# Nanobody mutations against an HTH lysR-type domain

The target is an HTH lysR-type domain-containing protein from Pseudomonadota.

Target sequence: MKPPKLRLKLTFDSGLTVGPGKADLLQGIAAEGSISAAGRRMKMSYKRAWMLVEEMNAVFEAPLVESSRGGASGGGARLTATGEAVLAHYRRLEAITLEQGASEIAGITQLLKPQAD

Starting nanobody, numbered sequentially along the chain: QVQLQESGGGLVQAGDSLRLSCAASGRTSSIIATGWFRQAPGKEREFVAGINKKNGITHYADFVKGRFTISRDNVKNTVYLQMNSLKPEDTAVYYCAALVRIETDGGRETALYWGQGTQVTVSS

Folding the sequences together gives this model.
């Protein structure tokens, strides 16, 4: 039996949200070294990926994503130290919730309609 | 509500330069970032360059290869695209877009507001 997917979203009083979409995008940028490649990995347009990056960079004290060095090539991006930290905290929160909440997830699962044979 | 007015387009020769301007009016304090996109006939609109209003960080599409520079004047609420070494394949309608924070029942959301576009034509 597969466990249910956890889709955690932090919503702050300011209206800022941090959820799996933004976390996945940060991870993709770290892995791929560009916003456009991270977007393609998620089947997300470059426009939408850029919008999410700019939203995140507007709300934290320090930017999460910066241009890669080399200017002339364009397109390159990497996480800042702040971006790495946000991603790491979010992933740890996911892990804690799945590990510490396993019995609650099982409890909900047991209340589902039985599957037909 | 944000309104955007592009200017600076025109017909030029390959190798020439142009400077596009995007002047924002209305609720400009809601603007998070401003970008330039372009659309050639029969093609999808594509990202060219963007600049964050708060921190000034820029991002460029791969095809720019250092030929274009995005910049801002936050006092005038204007964003510029300096386009150097223009090529015939740069021929397109260039659109300014503002990423704007809006308030909703569920908190803050973002929306993209578009200008009307300015034609850039580069002849060989």

All structures and outcomes here are computed predictions, not experimental measurements.

## I32->S and N52->H

Problem: How does the starting design, the first reference, respond to I32->S in CDR1 and N52->H in CDR2?

Solution: The variant ranks far lower. In the reference, I32 packs against target A58 and N52 hydrogen-bonds to target E54, but the variant has no reliable binding pose. Lost hydrophobic packing or a bulkier residue at 52 could be responsible.

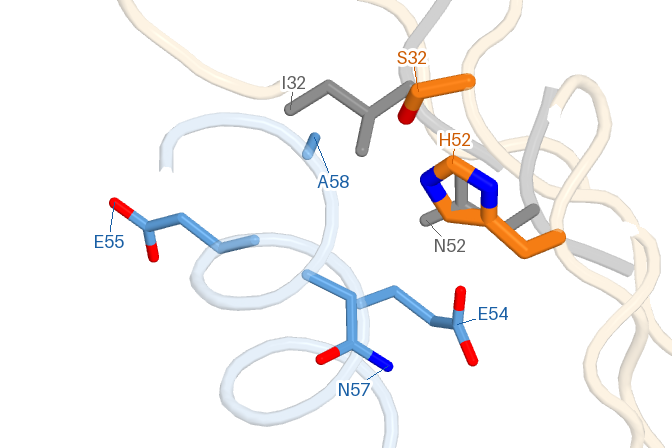
N52->H and I32->S near target E54 and A58, with old side chains gray, new ones orange and target residues blue. In every panel, a dashed line is a polar contact in that particular model; the discussion ignores those that don't recur across predictions.

## R101->L and R108->S

Problem: What happens when CDR3 gives up two arginines through R101->L and R108->S?

Solution: The pair is predicted to stabilize the complex and becomes the reference. R101 only grazes target A58 and V59, and L101 has no steady contact. Where R108 rests against target S14, S108 hydrogen-bonds to its backbone, including a backbone-to-backbone bond. A small residue may let the chains approach more closely, though neither mutation is tested alone.

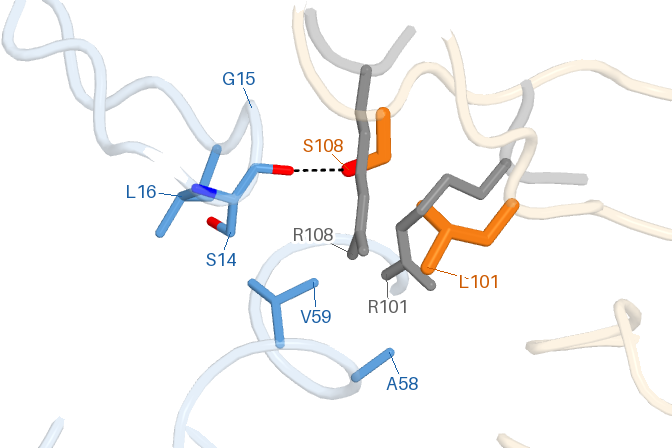
R108->S and R101->L with target S14, G15, A58 and V59.

## N52->R

Problem: Does N52->R, a positive charge in CDR2, help?

Solution: It ranks far worse. The hydrogen bond from N52 to target E54 gives way to a model with no dependable pose. Arginine could in principle pair with glutamate, but it is probably too long for this spot.

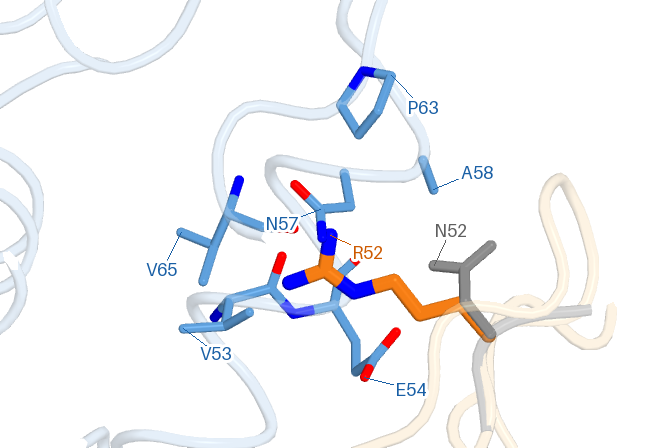
N52->R laid onto the earlier design's pose, near target E54, N57 and A58.

## I102->F and G107->K

Problem: How do I102->F and G107->K fare together in CDR3?

Solution: This variant ranks higher and is the new reference. Neither I102 nor F102 contacts the target steadily. G107 brushes target S14 and G15, and K107 brushes only G15. Next door, S108 gains packing against target G15, so the benefit may come indirectly from the loop's shape.

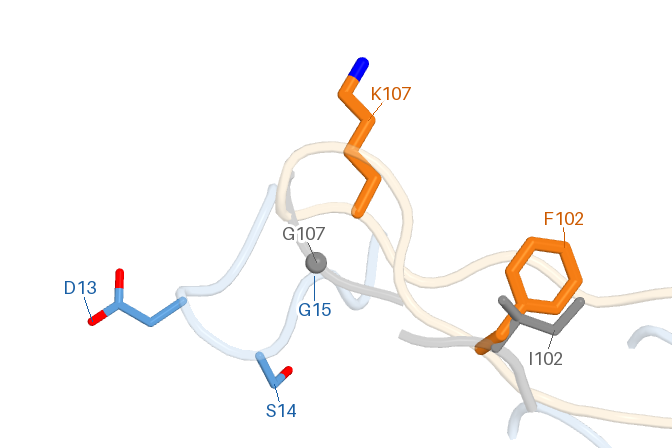
G107->K and I102->F with target D13, S14 and G15.

## K54->N and T58->R

Problem: What follows from K54->N and T58->R in CDR2?

Solution: The variant ranks lower, so the reference stays. K54 lightly touches target E61, whereas N54 has no stable contact. R58 keeps the hydrogen bond that the T58 backbone makes to target S67. Removing a positive charge near a glutamate may cost something, but the two effects cannot be separated.

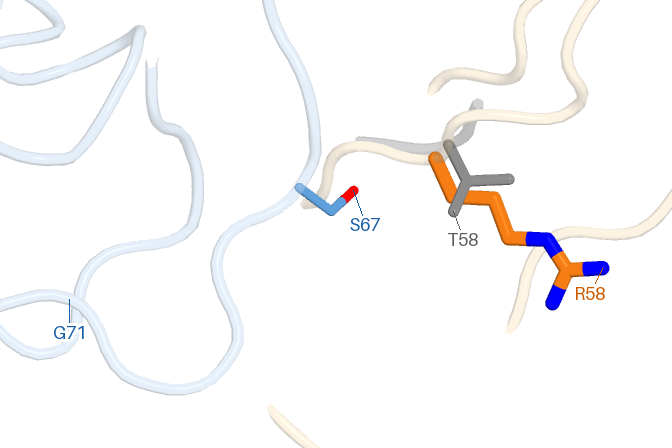
T58->R beside target S67 and G71.

## I57->V

Problem: Does trimming one carbon from CDR2 with I57->V matter?

Solution: The mutation is predicted to destabilize the complex greatly. I57 packs against target P63 and E66, while V57 merely skims target V65, E66 and S67. Valine is just as nonpolar in character but apparently too short to fill the space.

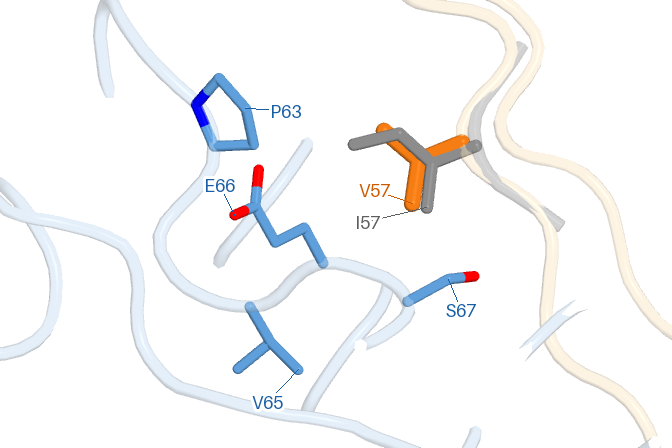
I57->V with target P63, V65, E66 and S67.

## T58->R and L112->F

Problem: How does T58->R in CDR2 combine with L112->F in CDR3?

Solution: The combination ranks far worse. R58 retains the backbone hydrogen bond to target S67. L112 packs on target K47 and M51, and F112 adds target W50. However, L99 loses its packing on target E54, and S108 loses a backbone-to-backbone bond that it has with target G15 in the reference. The ring may displace CDR3.

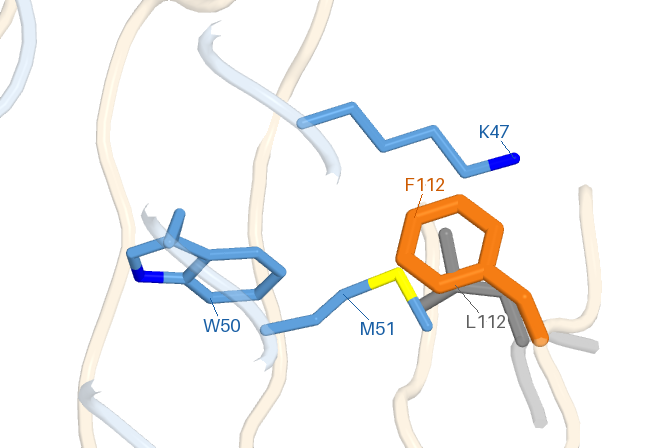
L112->F with target K47, W50 and M51.

## L101->F

Problem: Is a larger hydrophobic residue useful in CDR3, as with L101->F?

Solution: The variant ranks lower. F101 packs against target V59, which L101 hardly reaches, but the backbone bond between S108 and target G15 disappears. The local gain seems to come at the expense of the loop's fit elsewhere.

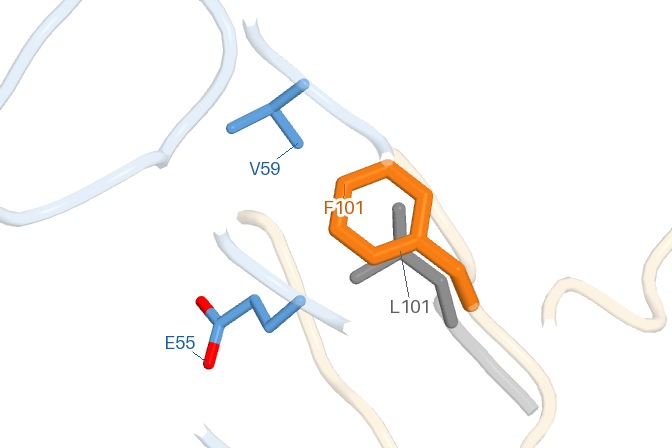
L101->F near target E55 and V59.

## L112->M

Problem: What does the flexible side chain of L112->M do in CDR3?

Solution: A large destabilization of the complex is predicted. M112 keeps leucine's contacts with target K47 and M51 and also reaches target W50, yet S108 again loses its backbone bond to target G15. Leucine's compact, branched shape may position the loop better.

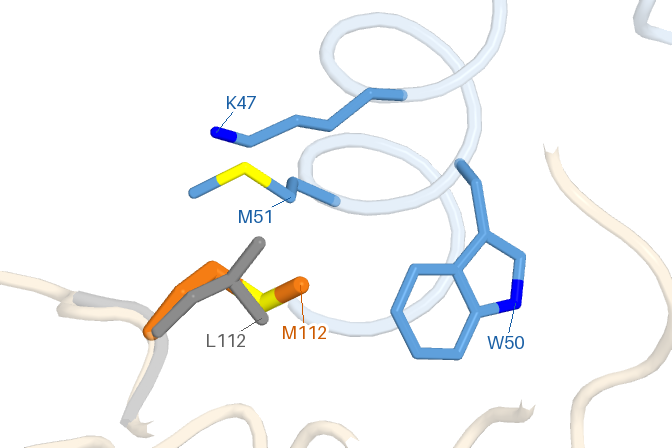
L112->M with target K47, W50 and M51.

## N52->F and T110->P

Problem: What is the effect of N52->F in CDR2 with T110->P in CDR3?

Solution: The pair ranks far lower. The reference has N52 bonded to target E54 and T110 packed on target E55, whereas the variant cannot be placed with confidence. Phenylalanine is bulky and has no side-chain hydrogen-bond donor, and proline restricts the backbone, so either could be the cause.

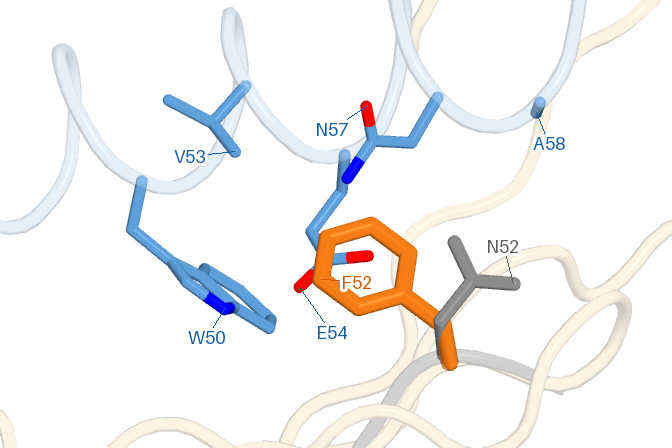
N52->F laid onto the earlier design's pose, near target W50, E54 and N57.

## A33->G and E103->I

Problem: How do A33->G in CDR1 and E103->I in CDR3 affect the ranking?

Solution: It is essentially unchanged, and the reference is kept. A33 packs on target W50 and E54, while G33 only grazes E54. Both E103 and I103 lie at the fringe of target S14, and S108 loses a hydrogen bond to that residue's backbone. These losses appear tolerable, unless one mutation offsets the other.

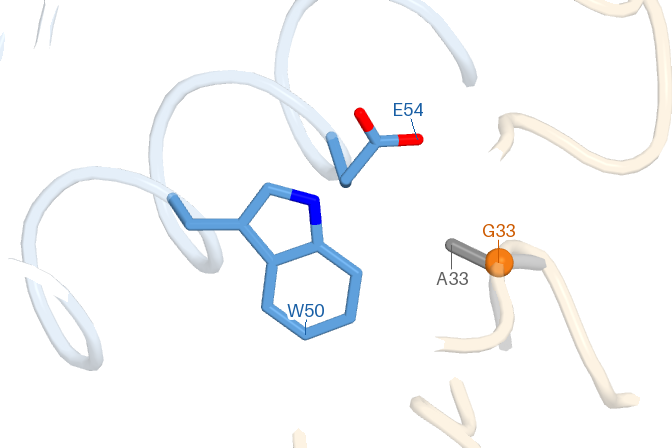
A33->G with target W50 and E54.

## I32->T and T58->V

Problem: What comes of swapping polarity with I32->T in CDR1 and T58->V in CDR2?

Solution: The variant ranks far worse. T32 still packs on target A58, and V58 keeps the backbone bond to target S67. Binder D62 gains a hydrogen bond to target S36, while S108 loses one to the target S14 backbone. These contacts do not explain so large a drop, though threonine may suit the nonpolar target A58 less well than isoleucine.

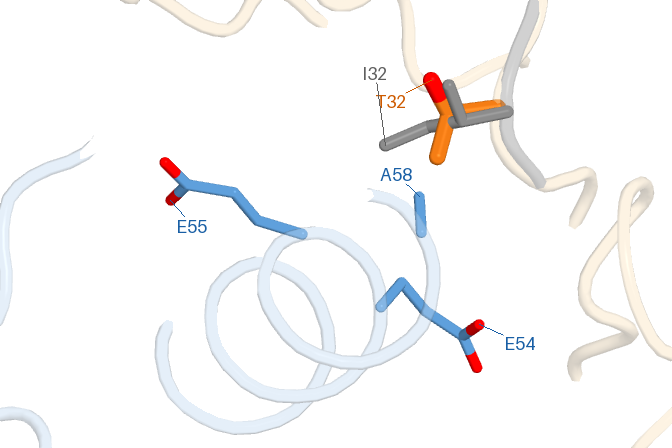
I32->T near target E54, E55 and A58.

## L112->F

Problem: How does L112->F behave on its own in CDR3?

Solution: It is predicted to destabilize the complex severely. L112 sits against target K47 and M51, but with F112 no trustworthy pose emerges. This mutation alone is enough for a large drop, perhaps because the rigid ring crowds the target helix.

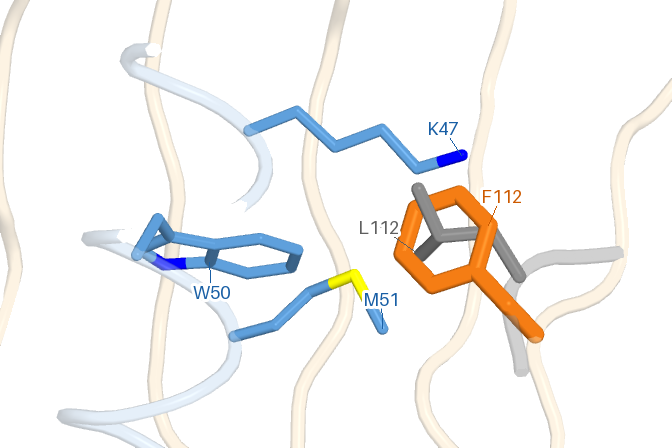
L112->F beside target K47, W50 and M51.

## G106->Q

Problem: Does adding a polar side chain to CDR3 with G106->Q make a difference?

Solution: The variant ranks about level with the reference, which stays. G106 brushes target S14 and G15, and Q106 brushes target D13 and G15. S108 loses its hydrogen bond to the target S14 backbone. Position 106 is probably peripheral enough to accept the extra bulk.

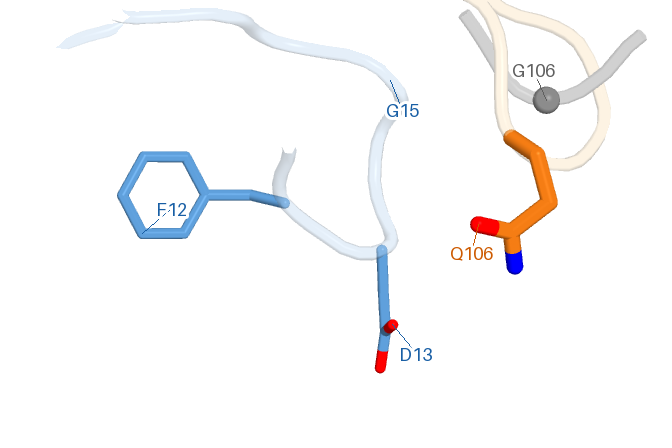
G106->Q near target F12, D13 and G15.

## N55->H and L112->F

Problem: What happens when N55->H in CDR2 accompanies L112->F in CDR3?

Solution: The ranking hardly moves, and neither mutation is carried forward. N55 only skims target N57 and P63, whereas H55 packs on P63. F112 adds target W50 to leucine's contacts with target K47 and M51.

Elsewhere, I32 gains packing on target E54 and L99 on target W50, T110 shifts from target E55 to M51, and S108 loses its bond to the target S14 backbone. Since L112->F alone ranks far lower, H55 appears to compensate, possibly by supporting a slightly shifted fit.

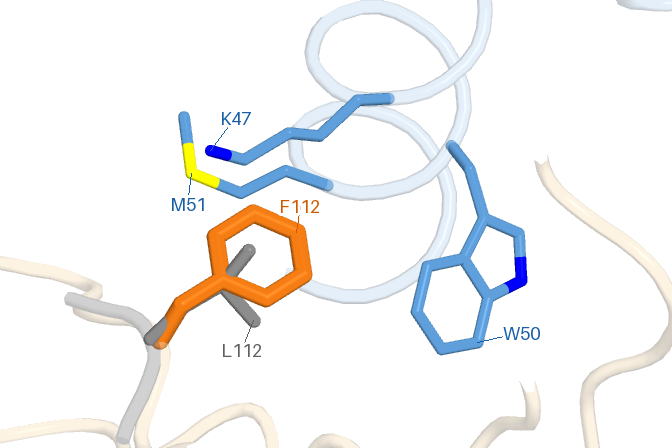
L112->F alongside target K47, W50 and M51.

## N52->S

Problem: How does the shorter side chain of N52->S fare in CDR2?

Solution: It is predicted to stabilize the complex, and the variant becomes the reference. Like N52, S52 hydrogen-bonds to target E54. Serine probably makes this bond with less crowding, which fits the much lower ranking of every variant with histidine, arginine or phenylalanine here.

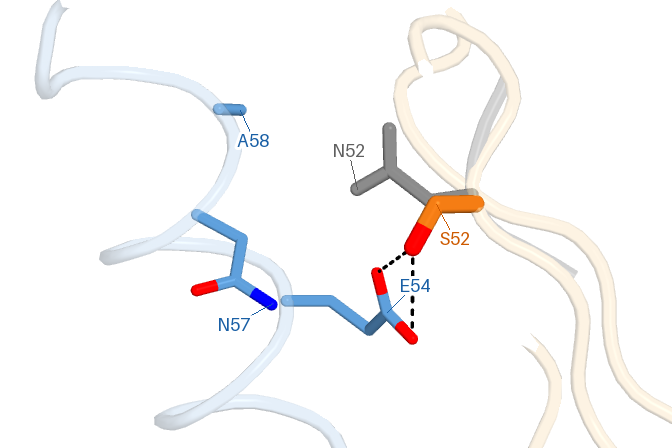
N52->S with target E54, N57 and A58.

## K54->N and H59->W

Problem: What do K54->N and H59->W do together in CDR2?

Solution: The variant ranks worse and is set aside. K54 lightly touches target F60 and E61, while N54 makes no lasting contact. H59 packs on target I35. W59 keeps that contact, spreads over target W50, V53, V65, E66, S67 and A77, and hydrogen-bonds to target E54. The contacts alone do not explain the decline. Tryptophan may be crowded, or K54->N, present in an earlier lower-ranking variant too, may outweigh its gains.

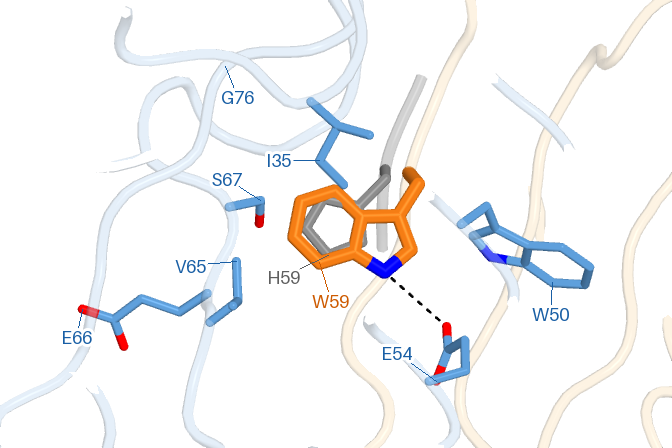
H59->W with target I35, W50, E54 and E66.

## The final design

The best design carries N52->S, R101->L, I102->F, G107->K and R108->S. It ranks far higher than the start, and its interface is predicted with confidence.

Final sequence: QVQLQESGGGLVQAGDSLRLSCAASGRTSSIIATGWFRQAPGKEREFVAGISKKNGITHYADFVKGRFTISRDNVKNTVYLQMNSLKPEDTAVYYCAALVLFETDGKSETALYWGQGTQVTVSS

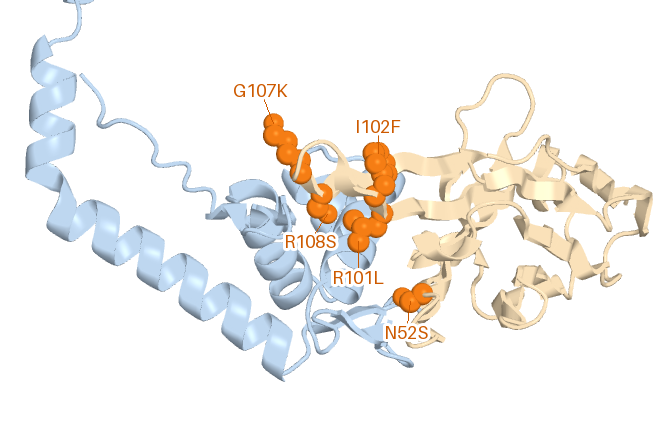
The final complex, with the target pale blue, the binder pale orange and the side chains that differ from the start as orange spheres.

## What this target wants from a binder

The predictions favor nonpolar and aromatic packing along the target helix that runs from Y46 to V59. Framework F37 and F47 cover target W50 and, respectively, target K47 and Y46. W114 also meets target K47, and the Y60 backbone hydrogen-bonds to target Y46. Further along, L112 packs on target K47 and M51, L99 on target M51 and E54, T110 on target E55 and I32 on target A58. A33 touches target W50 and E54 but seems less critical.

In CDR2, the models prefer a small hydrogen-bond donor at 52, serine being the best tried, to meet target E54. They favor isoleucine at 57 against target P63 and E66, while H59 rests on target I35. In CDR3, they favor designs with serine at 108 and a backbone bond to target G15, whose loss repeatedly accompanies a lower ranking. Positions 103 and 106 appear more forgiving.

The predictions argue against bulk at 52, valine at 57, phenylalanine at 101, and methionine or uncompensated phenylalanine at 112. Polar residues at 32, replacements of T58 and K54->N also appear only in lower-ranking variants, though never alone. A larger side chain that touches more of this target often fails to improve the predicted complex, so it is best judged by what the rest of the interface retains.